Side-chain replacements in a nanobody against an HMA domain-containing protein

The surface covered by this nanobody lay across two helices and the adjoining loops of an HMA domain-containing protein from Bacteroidota. It offered nonpolar leucine and alanine side chains, along with several glutamates, a glutamine and a lysine.

Target sequence: MQTLRFTTSINCGNCVRAVTPALNELAGAGNWQVDTAVPEKVLTVQSDKLTPEQVVAAVQEEGFEITEA

Starting nanobody sequence: QVQLQESGGGLVQPGGSLRLSCAASGSISRILLMGWYRQVPGKERELVATIFRKGATTFADSARGRFTISRGNAKNTVYLQMNNLKPEDTAVYYCWSFEGGDPGIETWGQGTQVTVSS

Computed backbone of the complex, before any changes:
Amino acid sequence: MQTLRFTTSINCGNCVRAVTPALNELAGAGNWQVDTAVPEKVLTVQSDKLTPEQVVAAVQEEGFEITEA
Amino acid sequence: QVQLQESGGGLVQPGGSLRLSCAASGSISRILLMGWYRQVPGKERELVATIFRKGATTFADSARGRFTISRGNAKNTVYLQMNNLKPEDTAVYYCWSFEGGDPGIETWGQGTQVTVSS
């Protein structure tokens, strides 16, 4: 079980709502969090099967910027 | 309940090309991404390439620029085109599929040998 961390452009509640279906499907509800209160807009994902690149690709498909932290 | 069938492996000279195929069958509607891992004896499996249901792709650094991944018309077949092959590409290549969720469900093929050697 690893926690993957990312800096993103997911900066508000509507942005979180927009990415939620993709992240729920990819990682499962409860296995990811976005902290929009910090400047970095940190996404964390808990997984033992996904790579950082796969998470990056999934978030980019939804129209948000993301880099591995 | 997903089954994966690989084909296309073999022996090739350095600089050559091979195309690997993977056909998925069974309960495939929940597959989010498919792809290829490879394994050299004594080492862990490593990602080569993946393709999402919607078409986005990822590649390991060692594969970027030389390999491409694509989906067949039926959406249940994935191809790995490997160009400019090098001896270090020698490995068993495994098709892999991922059904997302909690927990995510991986399915692996039986593997196909790729040997790059003069």
């Amino acid at each position: 079980m690893q926690t993957l961390r990312f800096t993103t452009s997911i900066n508000c509640g509507n942005c979180v709502r927009a990415v939620t279906p993709a992240l729920n499907e990819l990682a499962g509800a409860g296995n990811w969090q976005v902290d929009t209160a910090v400047p970095e807009k940190v996404l964390t994902v808990q997984s033992d099967k996904l790579t950082p690149e796969q998470v990056v690709a999934a978030v980019q498909e939804e129209g948000f910027e993301i880099t591995e932290a | 309940q997903v089954q994966l069938q690989e084909s296309g492996g073999g022996l090739v000279q350095p600089g050559g090309s091979l195309r690997l195929s993977c056909a998925a069958s069974g309960s495939i509607s929940r597959i989010l991404l498919m792809g290829w891992y490879r394994q050299v004896p004594g080492k862990e499996r490593e990602l080569v390439a993946t393709i999402f249901r919607k078409g986005a792709t990822t590649f390991a650094d060692s594969a970027r620029g030389r390999f491409t991944i694509s989906r067949g018309n039926a959406k249940n077949t994935v191809y790995l085109q490997m160009n400019n092959l090098k001896p270090e590409d020698t490995a068993v290549y495994y098709c892999w599929s991922f059904e997302g969720g909690d927990p995510g469900i991986e399915t692996w093929g039986q593997g196909t040998q790729v040997t790059v050697s003069s």

Residues are numbered sequentially along each chain, without an antibody numbering scheme. Every structure and every effect on binding described here came from computation rather than experiment.

All three of the nanobody's complementarity-determining regions (CDRs) met the target at the start. In CDR1, Leu32 rested against target Glu25. In CDR2, Phe52 covered target Gln54, Ala57 and Ala58, while Arg53 and Lys54 formed salt bridges with target Glu25 and Glu62, respectively. Binder Ala56 and Thr58 touched target Glu61 and Glu53, respectively. CDR3 reached target Glu25, Asn31, Lys49 and Leu50. Each candidate was made from, and compared with, the best design so far, called the working design.

1. Predicted affinity for the Thr50Leu and Gly100Asn candidate fell sharply. Binder Thr50, in CDR2, had only grazed target Gln54, and Gly100, in CDR3, had been equally loosely associated with target Glu25 and Leu26. The candidate could not be placed reliably on the target, so no new contacts could explain the loss. Either larger side chain may have crowded the interface. The starting sequence remained the working design.

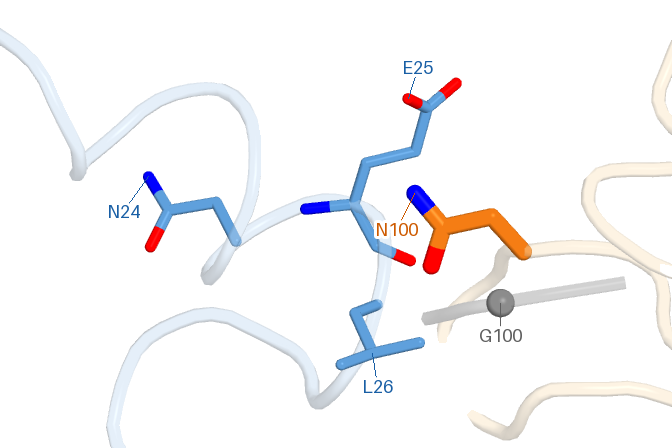
Gly100Asn is shown near target Asn24, Glu25 and Leu26, with the candidate laid onto the earlier pose, the old residue gray, the new one orange and the target residues blue. Throughout, dashed lines are the polar contacts of just the one model drawn; the text goes by what most predictions agree on, which may be fewer bonds.

2. The Phe98Tyr candidate was compared with the working design, and its predicted binding was better. In CDR3, Phe98 had lain against target Lys49 and Leu50. Tyrosine kept both contacts, added one with target Leu26 and hydrogen-bonded to that residue's backbone. Elsewhere, binder Thr50 gained a hydrogen bond to target Gln54. The added hydroxyl probably supplied a polar anchor without sacrificing the packing of the ring. Tyr98 was carried forward.

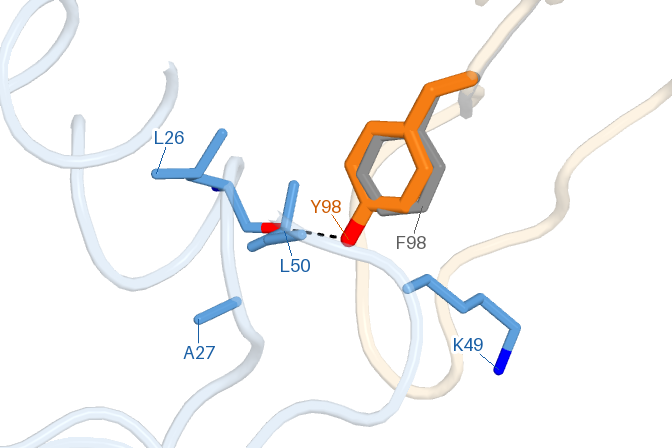
Phe98Tyr is shown with target Leu26, Ala27, Lys49 and Leu50.

3. For this binder, Phe52Leu together with Thr58Val was predicted to help binding. Both lay in CDR2, facing one target helix. Leu52 kept the phenylalanine's contacts with target Ala57 and Ala58 but exchanged Gln54 for Glu61, which binder Lys54 now also touched. Val58 met target Glu53, as threonine had. Valine has a methyl in place of threonine's hydroxyl and may have suited the glutamate's hydrocarbon stem, but neither replacement could be credited alone. Both entered the working design.

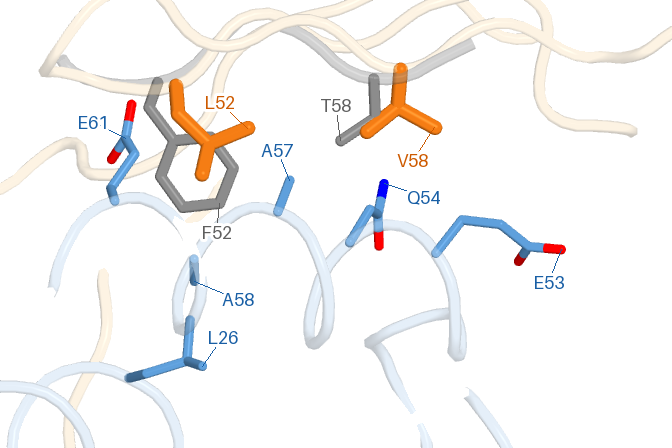
Phe52Leu and Thr58Val are shown with target Leu26, Glu53, Gln54, Ala57, Ala58 and Glu61.

4. When binding was modelled for Thr50Val with Gly55Ser, the result was a loss relative to the working design. Binder Thr50 had both packed against and hydrogen-bonded to target Gln54, whereas valine scarcely reached it. Ser55, also in CDR2, only brushed target Glu61, like the glycine before it. New contacts from binder Lys54 to target Glu61 and from binder Asp102 to target Gly28 did not compensate. The missing threonine hydroxyl was a plausible cause, although serine may also have strained the loop. Neither replacement was kept.

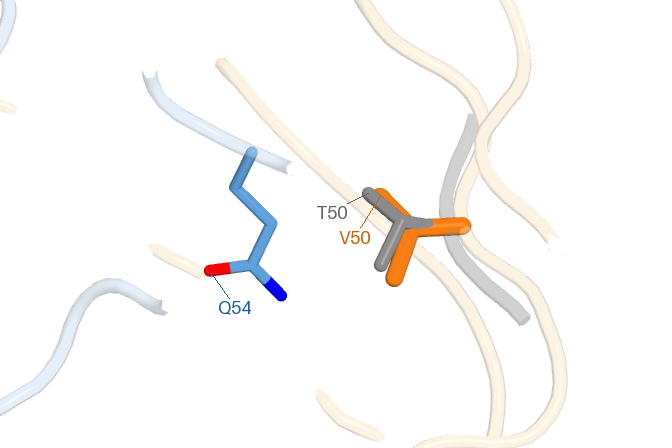
Thr50Val is shown beside target Gln54.

5. Predicted affinity for the Gly104Val candidate went up. This CDR3 glycine had made only marginal contact with target Lys49, while valine settled against both Lys49 and Ala27. The branched nonpolar side chain probably filled space that glycine had left empty, which seemed to outweigh the loss of the hydrogen bond between binder Asp102 and target Asn31. Val104 joined the working design.

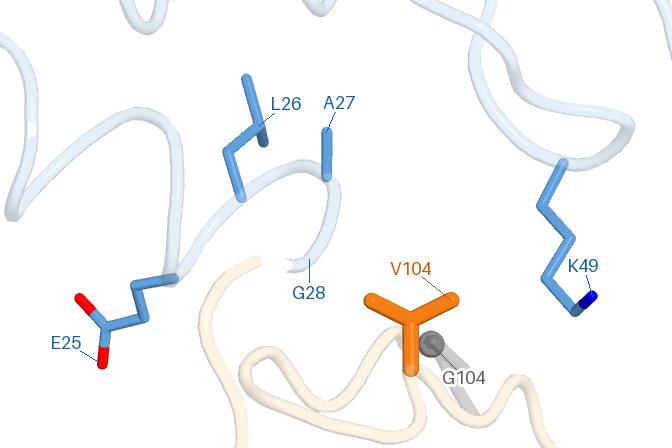
Gly104Val is shown with target Glu25, Leu26, Ala27, Gly28 and Lys49.

6. Set against the working design, the Tyr98Asn candidate was predicted to bind far worse. Tyrosine had contacted target Leu26, Lys49 and Leu50 and bonded to the Leu26 backbone. With asparagine, no dependable model of the complex emerged. Asparagine can form hydrogen bonds, but it was presumably too short to reach the same partner and had no ring to pack. Tyr98 stayed.

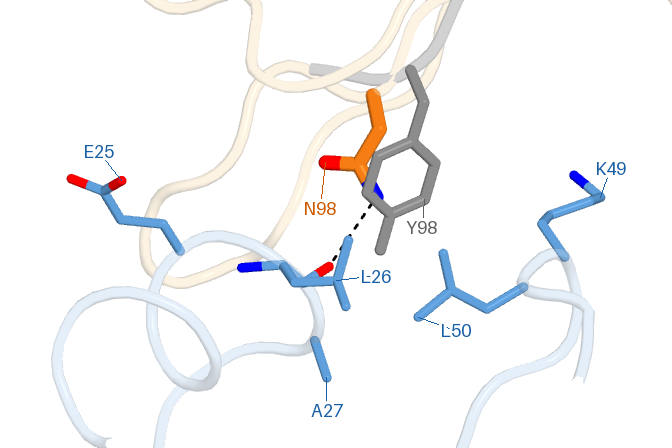
Tyr98Asn is shown with target Glu25, Leu26, Ala27, Lys49 and Leu50.

7. Leu33Pro combined with Tyr98Ser was predicted to hinder binding severely. In CDR1, Leu33 had touched target Gln54, but proline met Glu25 and Leu26 instead. Ser98 bonded to the backbone of target Glu25 and retained none of the tyrosine's packing. Binder Leu32 and Thr50 also lost packing contacts, while binder Arg30, Tyr37 and Leu47 found new partners. Such widespread changes suggested that the nanobody had shifted into a poorer fit, to which either replacement could have contributed. Both were discarded.

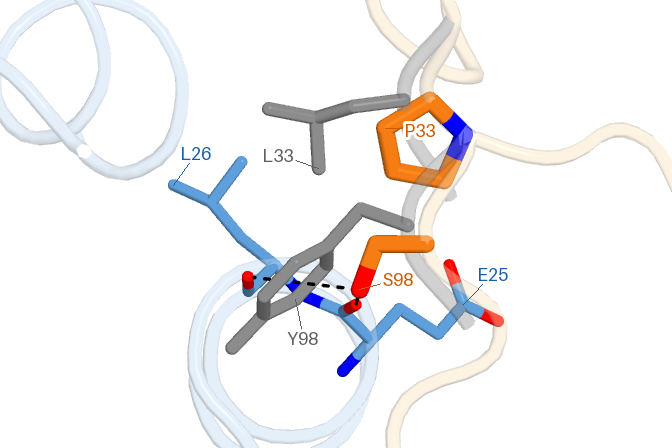
Tyr98Ser and Leu33Pro are shown near target Glu25 and Leu26, with the old binder laid onto the new pose.

8. For Asp102Ser with Val104Gly, the computed result was a loss of binding relative to the working design. In CDR3, Asp102 no longer had a steady target partner, and serine only skimmed target Gly28 and Asn31. Gly104 made a hydrogen bond to target Lys49 through its backbone but gave up valine's packing against Ala27 and Lys49. Because this reversed the replacement in candidate 5, the lost packing was the likelier cause. The working design was unchanged.

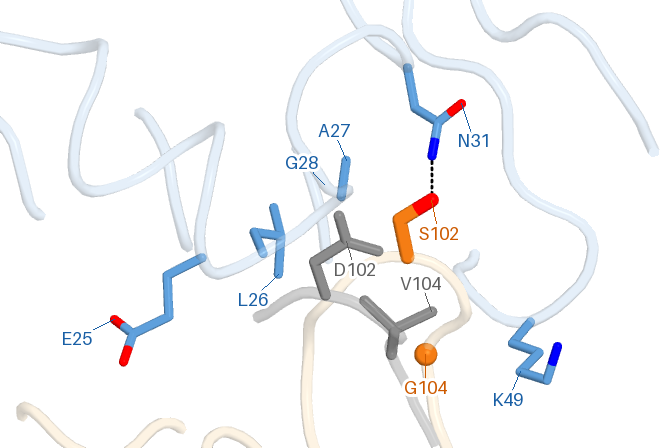
Val104Gly and Asp102Ser are shown with target residues including Ala27, Gly28, Asn31 and Lys49.

9. Predicted affinity for the Gly100Asn and Gly101Asn candidate dropped steeply. In CDR3, Asn100 turned a glancing contact with target Glu25 into packing and a hydrogen bond to its backbone, and binder Glu106 gained a salt bridge with target Lys49. However, Asn101 lost the backbone-to-backbone hydrogen bond that glycine had made with target Glu25, and binder Leu32 parted from target Leu26. Glycine permits backbone shapes that other residues adopt less readily, so one or both glycines may have let this loop lie close to the helix. Both were retained.

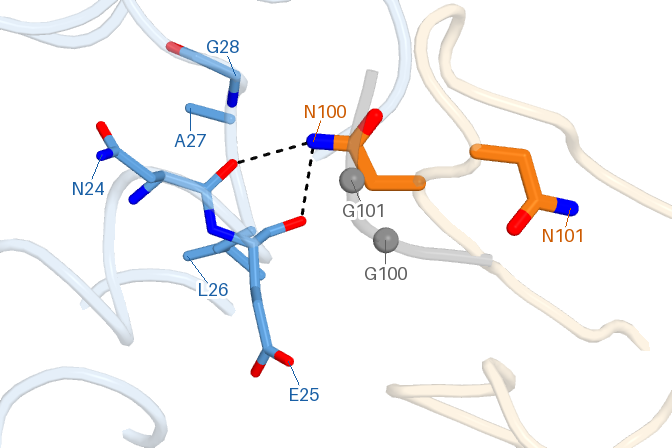
Gly100Asn and Gly101Asn are shown with the target segment from Asn24 to Gly28.

10. The Leu52Phe and Lys54Arg candidate was weighed against the working design, and its modelled binding was better. The restored CDR2 phenylalanine kept target Ala57 and Ala58, left Glu61 and reached Leu26 and Gln54. Binder Lys54 had touched target Glu61 and paired with Glu62; arginine did both and added a salt bridge to Glu61 and a hydrogen bond to its backbone. Its broad guanidinium group probably suited the adjacent acids, although the two replacements were not tested separately. Binder Val58 gained packing against target Gln54 as binder Thr50 and Trp96 lost it, and Tyr98 no longer packed against target Leu26. Both replacements were carried forward.

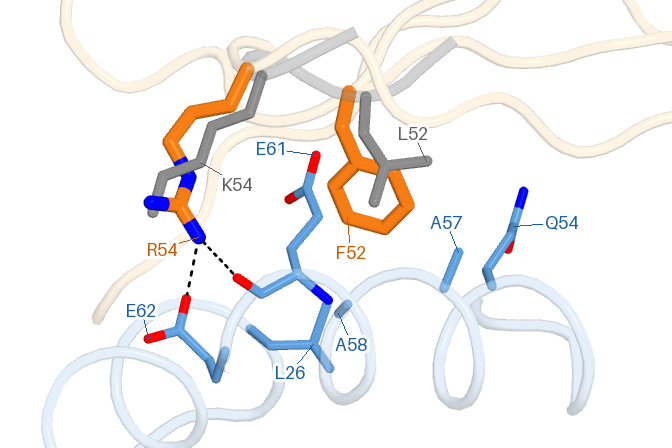
Leu52Phe and Lys54Arg are shown with target Leu26, Gln54, Ala57, Ala58, Glu61 and Glu62.

11. In this updated binder, Tyr98Asn was again predicted to hinder binding greatly. The tyrosine had still linked the backbone of target Leu26 with Lys49 and Leu50, and the asparagine candidate yielded no trustworthy binding arrangement. The revised CDR2 apparently could not make up for this loss in CDR3, and the replacement was rejected.

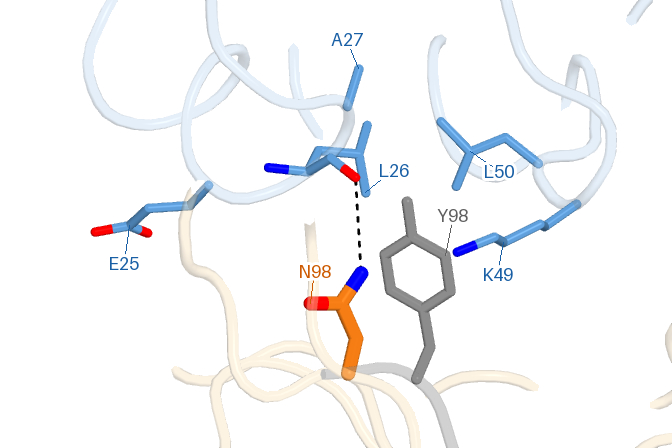
Tyr98Asn is shown among target Glu25, Leu26, Ala27, Lys49 and Leu50.

12. Binding was computed for the Ala56Ser candidate, and the result was approximate parity with the working design. In CDR2, Ala56 had rested against target Glu61 and bonded to it through the binder backbone. Serine preserved both interactions and added another hydrogen bond to Glu61, which binder Phe52 now also touched. The extra bond may only have repaid the cost of removing water from the two polar groups. Ala56 remained.

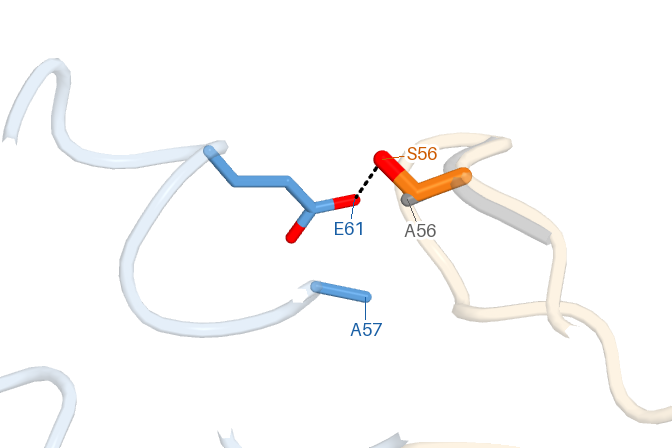
Ala56Ser is shown with target Ala57 and Glu61.

13. Predicted affinity for the Leu32Trp candidate went down by a wide margin. This CDR1 leucine had fitted against target Glu25 and Leu26. The tryptophan candidate could not be positioned with confidence, so its contacts were unknown, but the much larger indole ring may have lacked room beside the helix. Leu32 was kept.

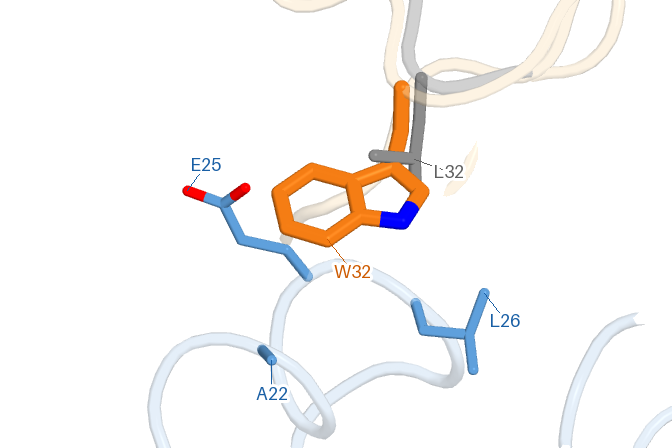
Leu32Trp is shown with target Ala22, Glu25 and Leu26.

14. The Phe52Pro candidate was compared with the working design, and its predicted binding was far worse. Phenylalanine had covered target Leu26, Gln54, Ala57 and Ala58, whereas proline made no lasting contact. Binder Ala56 also lost its packing and hydrogen bond with target Glu61, although Tyr98 regained packing against target Leu26. Proline probably both uncovered the nonpolar patch and distorted CDR2. Phe52 was retained.

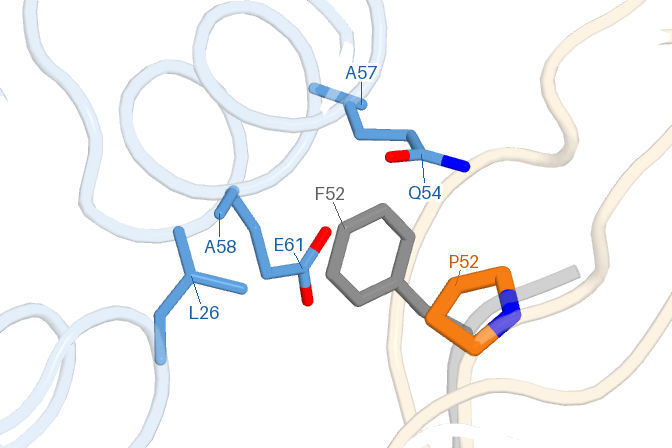
Phe52Pro is shown with target Leu26, Gln54, Ala57, Ala58 and Glu61.

15. Gly55Arg together with Tyr98Glu was predicted to hinder binding strongly. Binder Gly55 had lain just within reach of target Glu61, while Tyr98 had engaged target Leu26, Lys49 and Leu50. Each new charge might have found an opposite charge nearby, yet no reliable complex was obtained. Loss of the aromatic ring was a likely cause, given the Tyr98Asn results, but a contribution from arginine could not be excluded. Neither replacement was adopted.

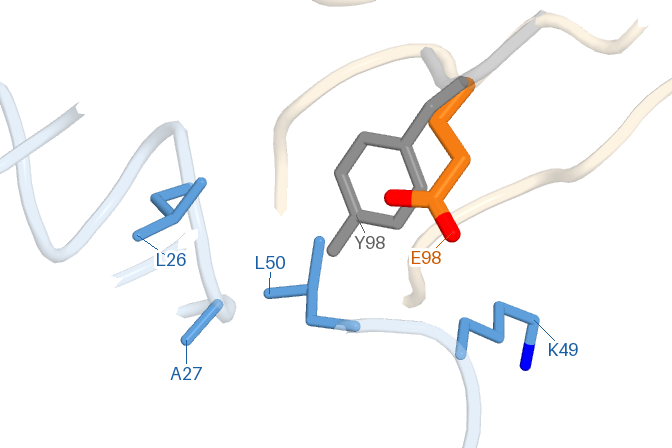
Tyr98Glu is shown with target Leu26, Ala27, Lys49 and Leu50, with the candidate laid onto the earlier pose.

16. For Tyr98Phe with Ile105Pro, modelled binding showed a large loss relative to the working design. Phenylalanine lacked the hydroxyl for bonding to the backbone of target Leu26, while Ile105, also in CDR3, had made no consistent target contact. The candidate's placement was too uncertain to define new contacts. Since the starting design had accommodated Phe98, a proline-induced change in the loop may have compounded the missing bond. Both replacements were discarded.

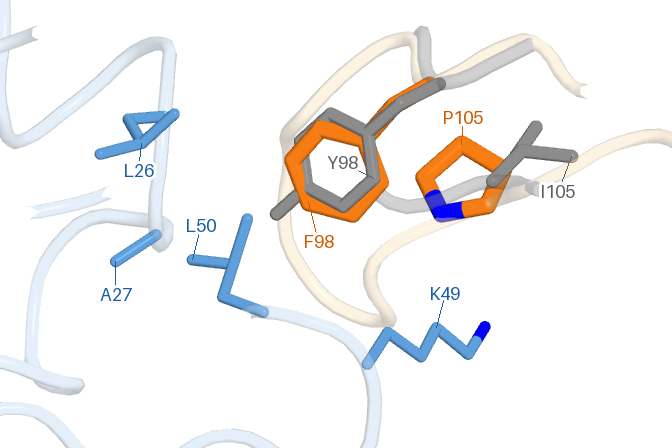
Tyr98Phe and Ile105Pro are shown with target Leu26, Ala27, Lys49 and Leu50.

The best design overall was candidate 10, which differed from the start by Lys54Arg, Thr58Val, Phe98Tyr and Gly104Val. Its predicted binding was far better than that of the starting nanobody, and its interface was modelled with confidence.

Final nanobody sequence: QVQLQESGGGLVQPGGSLRLSCAASGSISRILLMGWYRQVPGKERELVATIFRRGATVFADSARGRFTISRGNAKNTVYLQMNNLKPEDTAVYYCWSYEGGDPVIETWGQGTQVTVSS

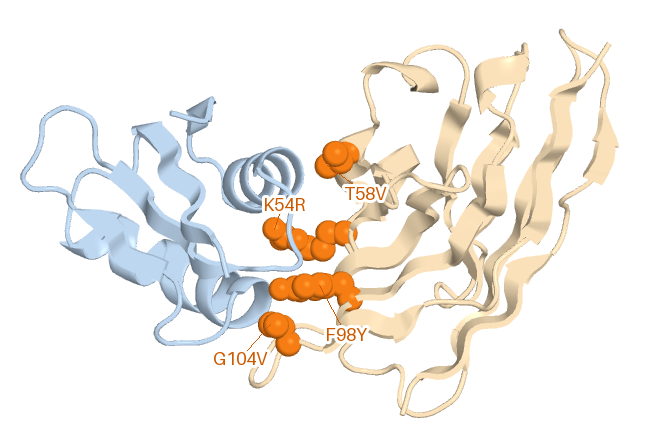
The whole final complex is shown with the target pale blue, the binder pale orange and the side chains that differ from the start as orange spheres.

Against this target, the predictions favored two aromatic anchors on the binder. Tyr98 lay against target Lys49 and Leu50 while bonding to the Leu26 backbone, and Phe52 covered the patch around target Leu26, Ala57 and Ala58, where leucine was also accommodated. Around these, they favored modest nonpolar side chains: Leu32 by target Glu25 and Leu26, Val104 by target Ala27 and Lys49, and Val58 by target Glu53 and Gln54. Positive side chains matched the acidic surface, with binder Arg53 facing target Glu25 and binder Arg54 facing target Glu61 and Glu62. The support for Val58 and Arg54 came only from paired replacements, and Arg53 was never varied.

The predictions also favored keeping binder Thr50 for its hydrogen bond to target Gln54, and Gly100 and Gly101 beside target Glu25, again on paired evidence. Either alanine or serine served at binder position 56. They disfavored nonaromatic polar side chains at position 98, tryptophan at position 32 and proline at position 52, and they suggested caution with proline elsewhere in the binding loops.